# Designing a nanobody against a Xylariales cyanovirin-N domain

The site on this cyanovirin-N domain-containing protein from Xylariales mixes acidic side chains, aromatic rings and exposed strand backbone. A nanobody must cover that surface while compensating for the water it displaces from polar groups. All structures and binding effects here are computed, not measured.

Target: MKLLTIITLQAALSGVSAAPAPNDCLVKQRSKLKSCNGFSVDTGTSNNLAFLHAECLGYDDKGGKWTKVETGIDLNKCLANVDGHLNGRKNGNFKVHCDNVYVALDSASGVVNLTANCVGPLLKRQTSIDLGQFVTVDNGGLVCFGQN

Starting nanobody: DVQLVESGGGLVNPGGSLRLSCAASGRTVSTYAMGWFRQAPGKEREFVVAIGRRGSTKDAVSLEGRFTISRDNAKNTVYLQINSLRPEDTAVYYCASFTDYNLLKLTDAEEADYWGQGTLVTVSS

Folding the sequences together gives this model.
Amino acid sequence: MKLLTIITLQAALSGVSAAPAPNDCLVKQRSKLKSCNGFSVDTGTSNNLAFLHAECLGYDDKGGKWTKVETGIDLNKCLANVDGHLNGRKNGNFKVHCDNVYVALDSASGVVNLTANCVGPLLKRQTSIDLGQFVTVDNGGLVCFGQN
Amino acid sequence: DVQLVESGGGLVNPGGSLRLSCAASGRTVSTYAMGWFRQAPGKEREFVVAIGRRGSTKDAVSLEGRFTISRDNAKNTVYLQINSLRPEDTAVYYCASFTDYNLLKLTDAEEADYWGQGTLVTVSS
Repeated sequence: MKLLTIITLQAALSGVSAAPAPNDCLVKQRSKLKSCNGFSVDTGTSNNLAFLHAECLGYDDKGGKWTKVETGIDLNKCLANVDGHLNGRKNGNFKVHCDNVYVALDSASGVVNLTANCVGPLLKRQTSIDLGQFVTVDNGGLVCFGQN
Repeated sequence: DVQLVESGGGLVNPGGSLRLSCAASGRTVSTYAMGWFRQAPGKEREFVVAIGRRGSTKDAVSLEGRFTISRDNAKNTVYLQINSLRPEDTAVYYCASFTDYNLLKLTDAEEADYWGQGTLVTVSS
């Protein structure tokens, strides 16, 4: 209760970027992907692909109802490798220097973590990132940085 | 380089059936959403049917379920089965590929990244 109250008050004092959050503000970034399940990553064999798949809640205008919609996005449009650390970046092309890519959903928190081994300054290092910080859902479709 | 090559078009009688093929290279059909569009002479290109990576499909309601999409991942090929052919089905049929996708948006030709050259289907009248 105090944490929710403090976060709500801080959002009002800090401007609108945190103000749209409903009562579950400590996981607000992760809640962007809460309408999705079935996460997997396909890395392909010939084109350095890291393709995120999911089913996300979308409104089907023609059917007049909400439904789970199959969707996917090339994570190279969403991530960069910065000295062995994954970072959200438009068209960051992270897969050029990363391997062993996988995604895991923590069902309790709703956090979707992407993990990879990426080239660092000296050695490859395992690094992870919460995809919910920059991947969102637009009517059943995965989007990052205005791209889908 | 991504290439999509349609084949299987031709002249058919009304009420018949036809299966079109779209052979892909440079892109794995199991990794991308794939679709079929068609364009009749003097008309805009229109959506026919699409398939997502996980096998979910969406078809144009106006085509009354006569058009079925499938794929063979081992052959890297997508198929369009057309049943109960009508003269108004006469068109050039195009295969399309979508990198990022929302199954609801695959009806929009602007979402496609790559197109085949098309194959002509003519249904005699």

Numbering runs sequentially along each chain, without an antibody scheme. Substitutions are always in the binder, and each mutant is compared with the current lead, initially the starting nanobody.

## K58L and D100E

K58 in CDR2 grazes target D60 and K62. D100 in CDR3 forms a salt bridge with target K77, hydrogen-bonds to the D74 backbone and contacts I73 and N148. Predicted affinity is lower. L58 only brushes target D60, and E100 keeps no steady contact. The longer acid may fit poorly, though neither substitution is tested alone.

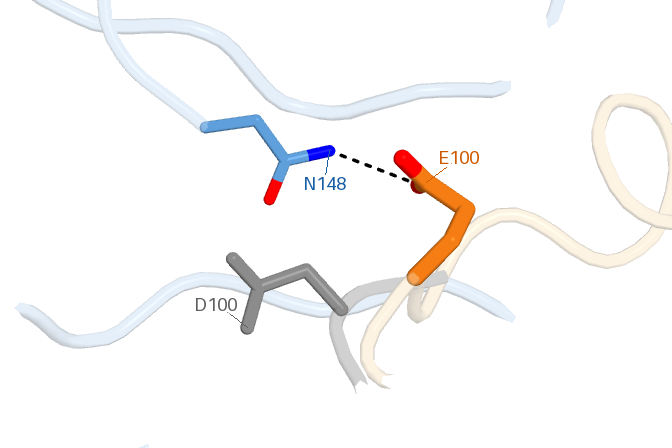
D100E near target N148, with the old binder overlaid on the new pose: old side chain gray, new orange, target blue. Here and below, any dashes link polar atoms that lie close in one sampled model; some don't hold up in repeat predictions, and the text doesn't count them.

## R54D

R54 in CDR2 lies against target H53 and E70 and hydrogen-bonds to S40 and the G38 backbone. With aspartate, predicted affinity is much lower, and no reliable pose emerges. A negative charge beside target E70 is plausibly repelled.

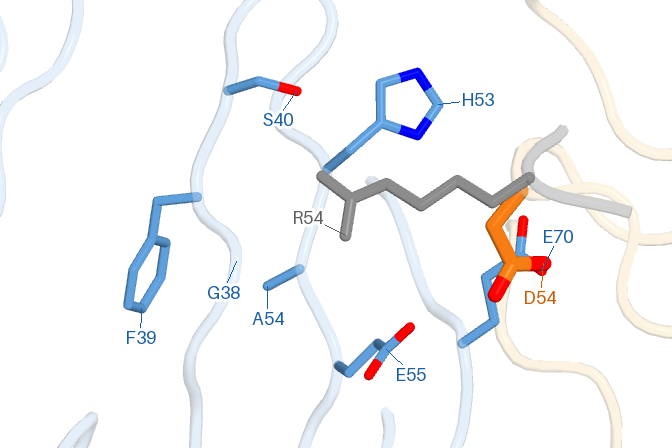
R54D overlaid on the earlier pose, near target S40, H53, E55 and E70.

## K105H and T107R

In CDR3, K105 pairs with target D138, while T107 has no steady partner. Predicted affinity is higher, and this mutant becomes the current lead. H105 trades the salt bridge for packing and a hydrogen bond with target N139, suggesting that a compact polar ring suits this loop. R107 makes no steady contact, but its contribution cannot be separated.

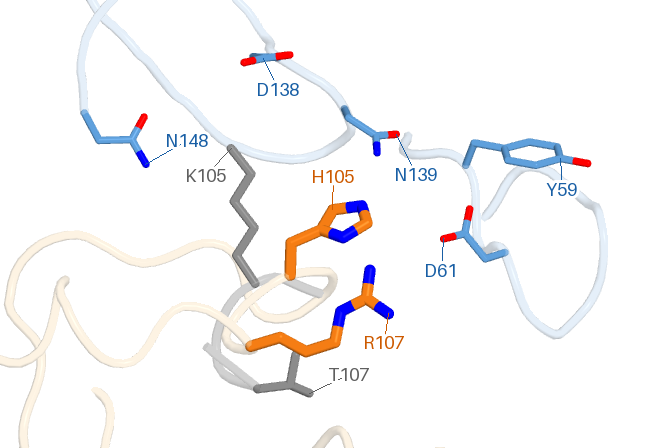
K105H and T107R with target Y59, D61, D138 and N139.

## T31F and Y32L

Both CDR1 residues rest against target F51. The pair gives higher predicted affinity and is carried forward. L32 keeps that contact, while F31 spreads across target D42, T43, G44 and F51. The ring probably buries more surface than threonine can, although the gain belongs to both substitutions together.

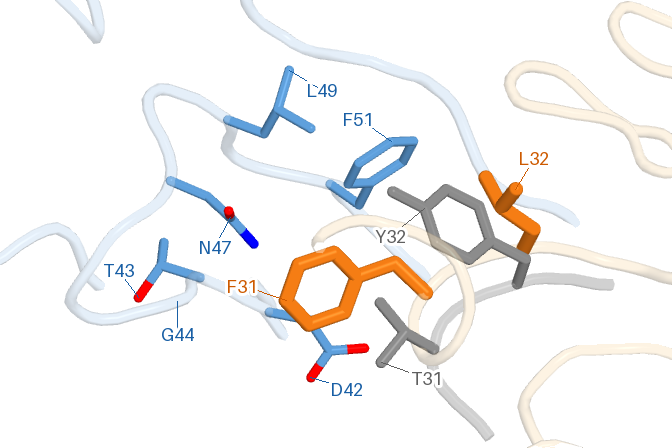
T31F and Y32L with target D42, T43, G44 and F51.

## L104E

L104 in CDR3 sits against target D60 and V69. Predicted affinity falls steeply, and the complex cannot be modelled confidently. Glutamate likely sacrifices hydrophobic contact with the valine while bringing like charge to the aspartate.

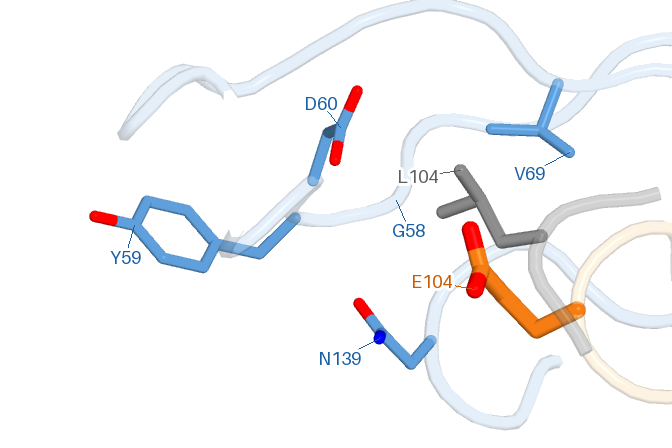
L104E overlaid on the earlier pose, near target D60 and V69.

## R54K and L103Y

R54 now also forms a salt bridge with target E55. L103 in CDR3 touches target E70, and their backbones share a hydrogen bond. This mutant has much lower predicted affinity and no dependable pose. Lysine preserves charge but not arginine's hydrogen-bond geometry, and tyrosine may crowd the backbone pairing; either could be responsible.

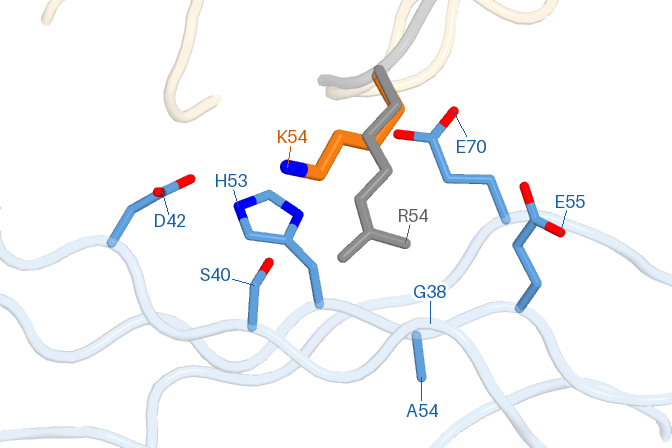
R54K with target S40, H53, E55 and E70.

## F31T and R54F

F31 covers target D42 to G44 and F51, while R54 reaches S40, H53, E55 and E70. Predicted affinity is far lower, and the pose shifts. T31 holds no steady contact. F54 meets target F51, H53 and E70 but lacks arginine's side-chain bonds. Lost CDR1 packing and a bulky ring in CDR2 may both contribute.

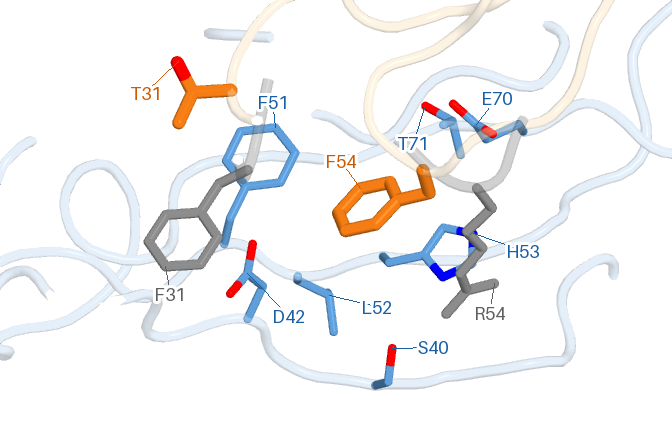
R54F and F31T with target D42, F51, H53 and E70.

## R54H and N102R

Alongside R54 and its polar network, this mutant alters N102 in CDR3, which hydrogen-bonds to the target N139 backbone and touches G141. Predicted affinity drops sharply, with no trustworthy pose. Arginine may be too long for a close approach to that loop, but histidine's share is unknown.

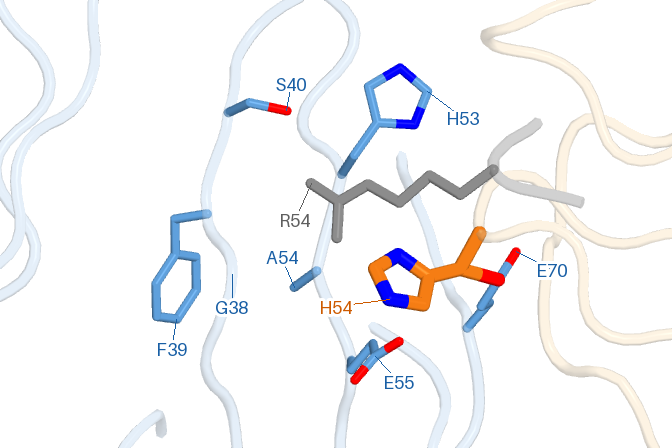
R54H with target S40, H53, E55 and E70.

## G55L

G55 in CDR2 only skims target E70. Leucine leaves predicted affinity much lower and the pose unresolved. So light a contact explains little; the binder loop may need glycine's small size or unusual backbone angles.

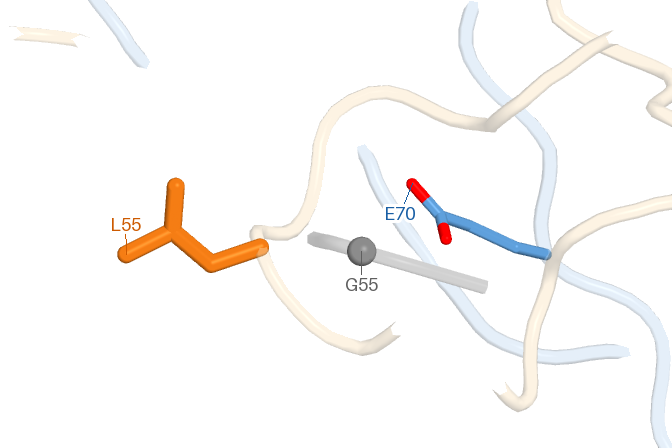
G55L overlaid on the earlier pose, beside target E70.

## F31N and N102Y

F31 lies over the patch around target F51, and N102 meets N139 and G141. The result is far lower predicted affinity, without a credible pose. Asparagine probably covers the first patch poorly, while tyrosine could crowd the second.

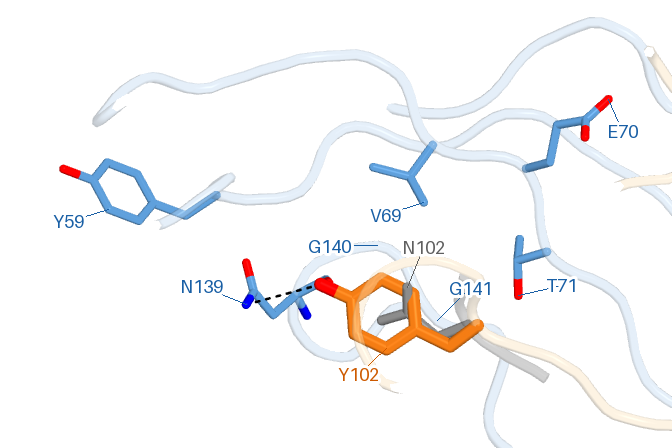
N102Y with target N139, G140 and G141.

## D100R and Y101F

D100 pairs with target K77. Its neighbour Y101 contacts target H53 and E70 to G72, hydrogen-bonding through both side chain and backbone. Predicted affinity is lower. R100 reaches target Q147 and N148 but places positive charge near K77. F101 keeps the backbone bonds and loses those to target H53 and E70. Charge repulsion and the missing hydroxyl are both plausible costs.

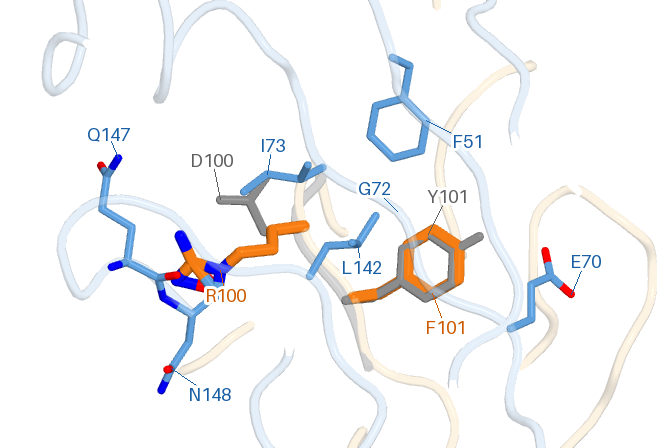
Y101F and D100R with target F51, E70, G72, Q147 and N148.

## R27A and L103H

R27 in CDR1 hardly reaches target S46, whereas L103 pairs backbones with E70. Here predicted affinity is much lower, and no convincing pose appears. Histidine may disturb that pairing, though an indirect effect of R27A remains possible.

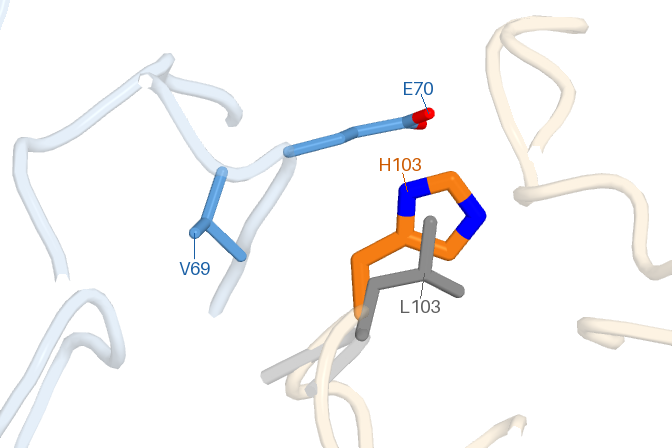
L103H with target V69 and E70.

## N102D and L103F

These adjacent residues bond to the backbones of target N139 and E70, respectively. A large fall in predicted affinity follows, leaving the pose uncertain. Aspartate cannot donate a side-chain hydrogen bond as asparagine does, and phenylalanine may fit poorly where leucine sits.

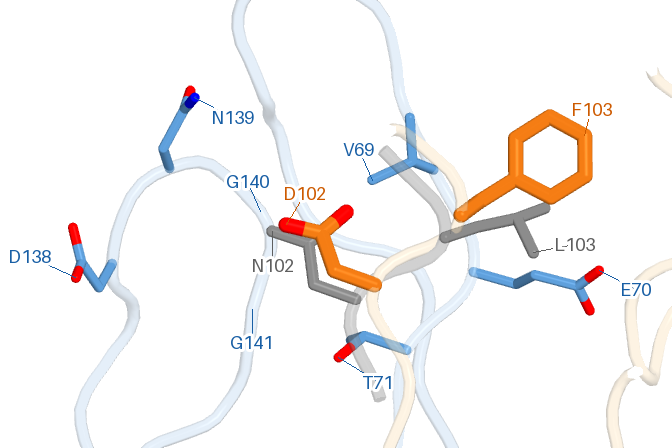
N102D and L103F with target V69, E70, D138 and N139.

## R54A

R54 hydrogen-bonds to target G38, S40 and H53, pairs with E55 and contacts E70. With alanine, predicted affinity is higher, and the mutant becomes the current lead. A54 retains only the packing and backbone hydrogen bond with target E70. Binder R53 loses a salt bridge to target D42 but gains contact with F51 and a hydrogen bond to H53. Arginine's network is evidently dispensable; a small, neutral residue may let the loop settle without aspartate's repulsion.

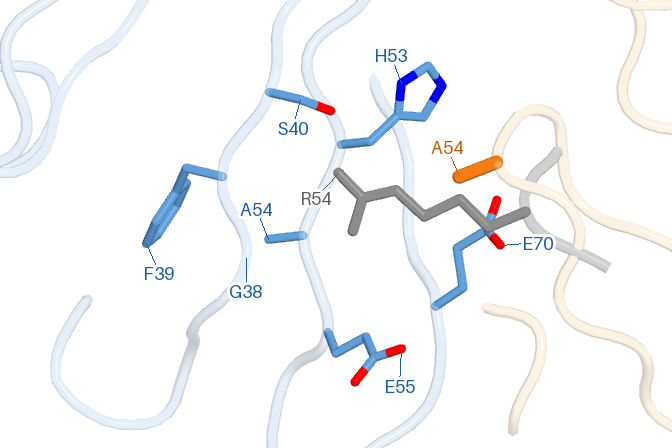
R54A with target S40, H53, E55 and E70.

## D100K and N102T

D100 engages target I73, D74 and K77, while N102 meets N139 to G141. Predicted affinity is far lower, and no pose is well supported. Lysine would confront target K77 with like charge, and threonine may be too short for asparagine's hydrogen bond.

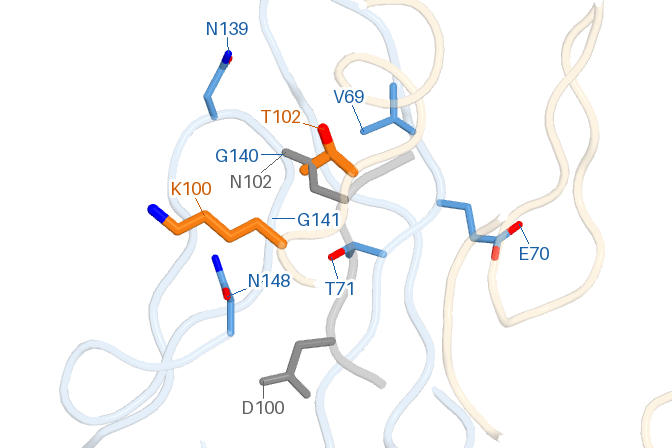
N102T and D100K with target N139, G140, G141 and N148.

## K58L and T99D

K58 lightly touches target D60, and T99 in CDR3 rests on D74. Again predicted affinity is much lower, with no reliable pose. Placing one aspartate against another is a likely cost, but K58L is not isolated.

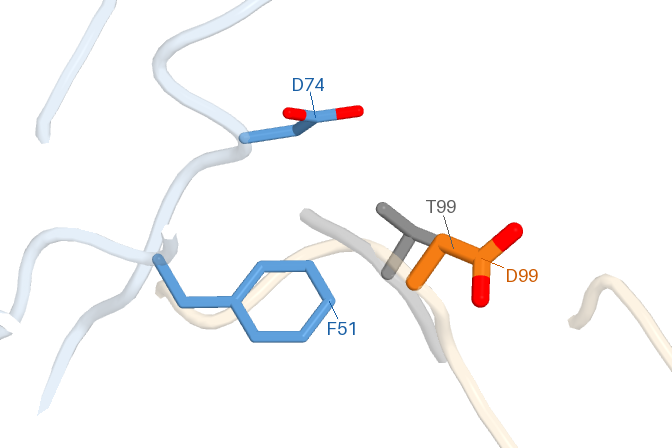
T99D overlaid on the earlier pose, near target F51 and D74.

## What this target wants from a binder

The best design carries T31F, Y32L, R54A, K105H and T107R. Its predicted affinity is much higher than that of the start, and its interface is modelled confidently.

Final nanobody: DVQLVESGGGLVNPGGSLRLSCAASGRTVSFLAMGWFRQAPGKEREFVVAIGRAGSTKDAVSLEGRFTISRDNAKNTVYLQINSLRPEDTAVYYCASFTDYNLLHLRDAEEADYWGQGTLVTVSS

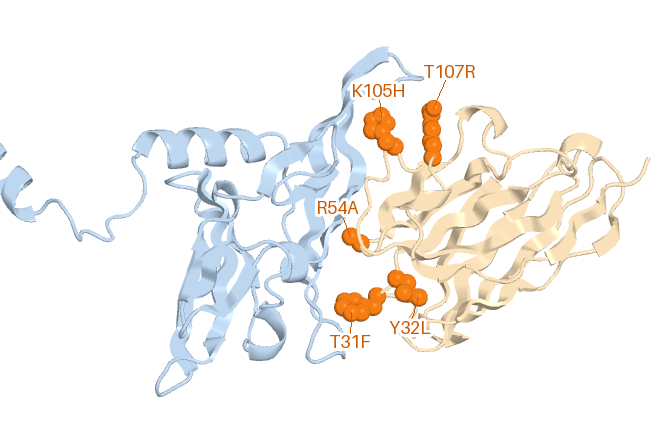
The final complex, target pale blue and binder pale orange, with side chains that differ from the start as orange spheres.

The predictions favor an interface centred on target E70 to G72, hydrogen-bonded by binder residues 53 to 56, Y101 and L103. In CDR2, they favor small, neutral alanine at 54 and glycine at 55. Around this core, the favored binder side chains are an aromatic at 31 over target F51, aspartate at 100 facing K77, tyrosine at 101 bonding to E70, asparagine at 102 and histidine at 105 against N139, and leucine at 103 and 104 along V69 and E70. These preferences come from paired substitutions, except at 54, 55 and 104.

The clearest things to avoid are acids at binder positions 54 and 104, near target carboxylates, and bulk at 55. Paired mutants also argue against an acid at 99, positive charge at 100, rings at 103 and replacing N102.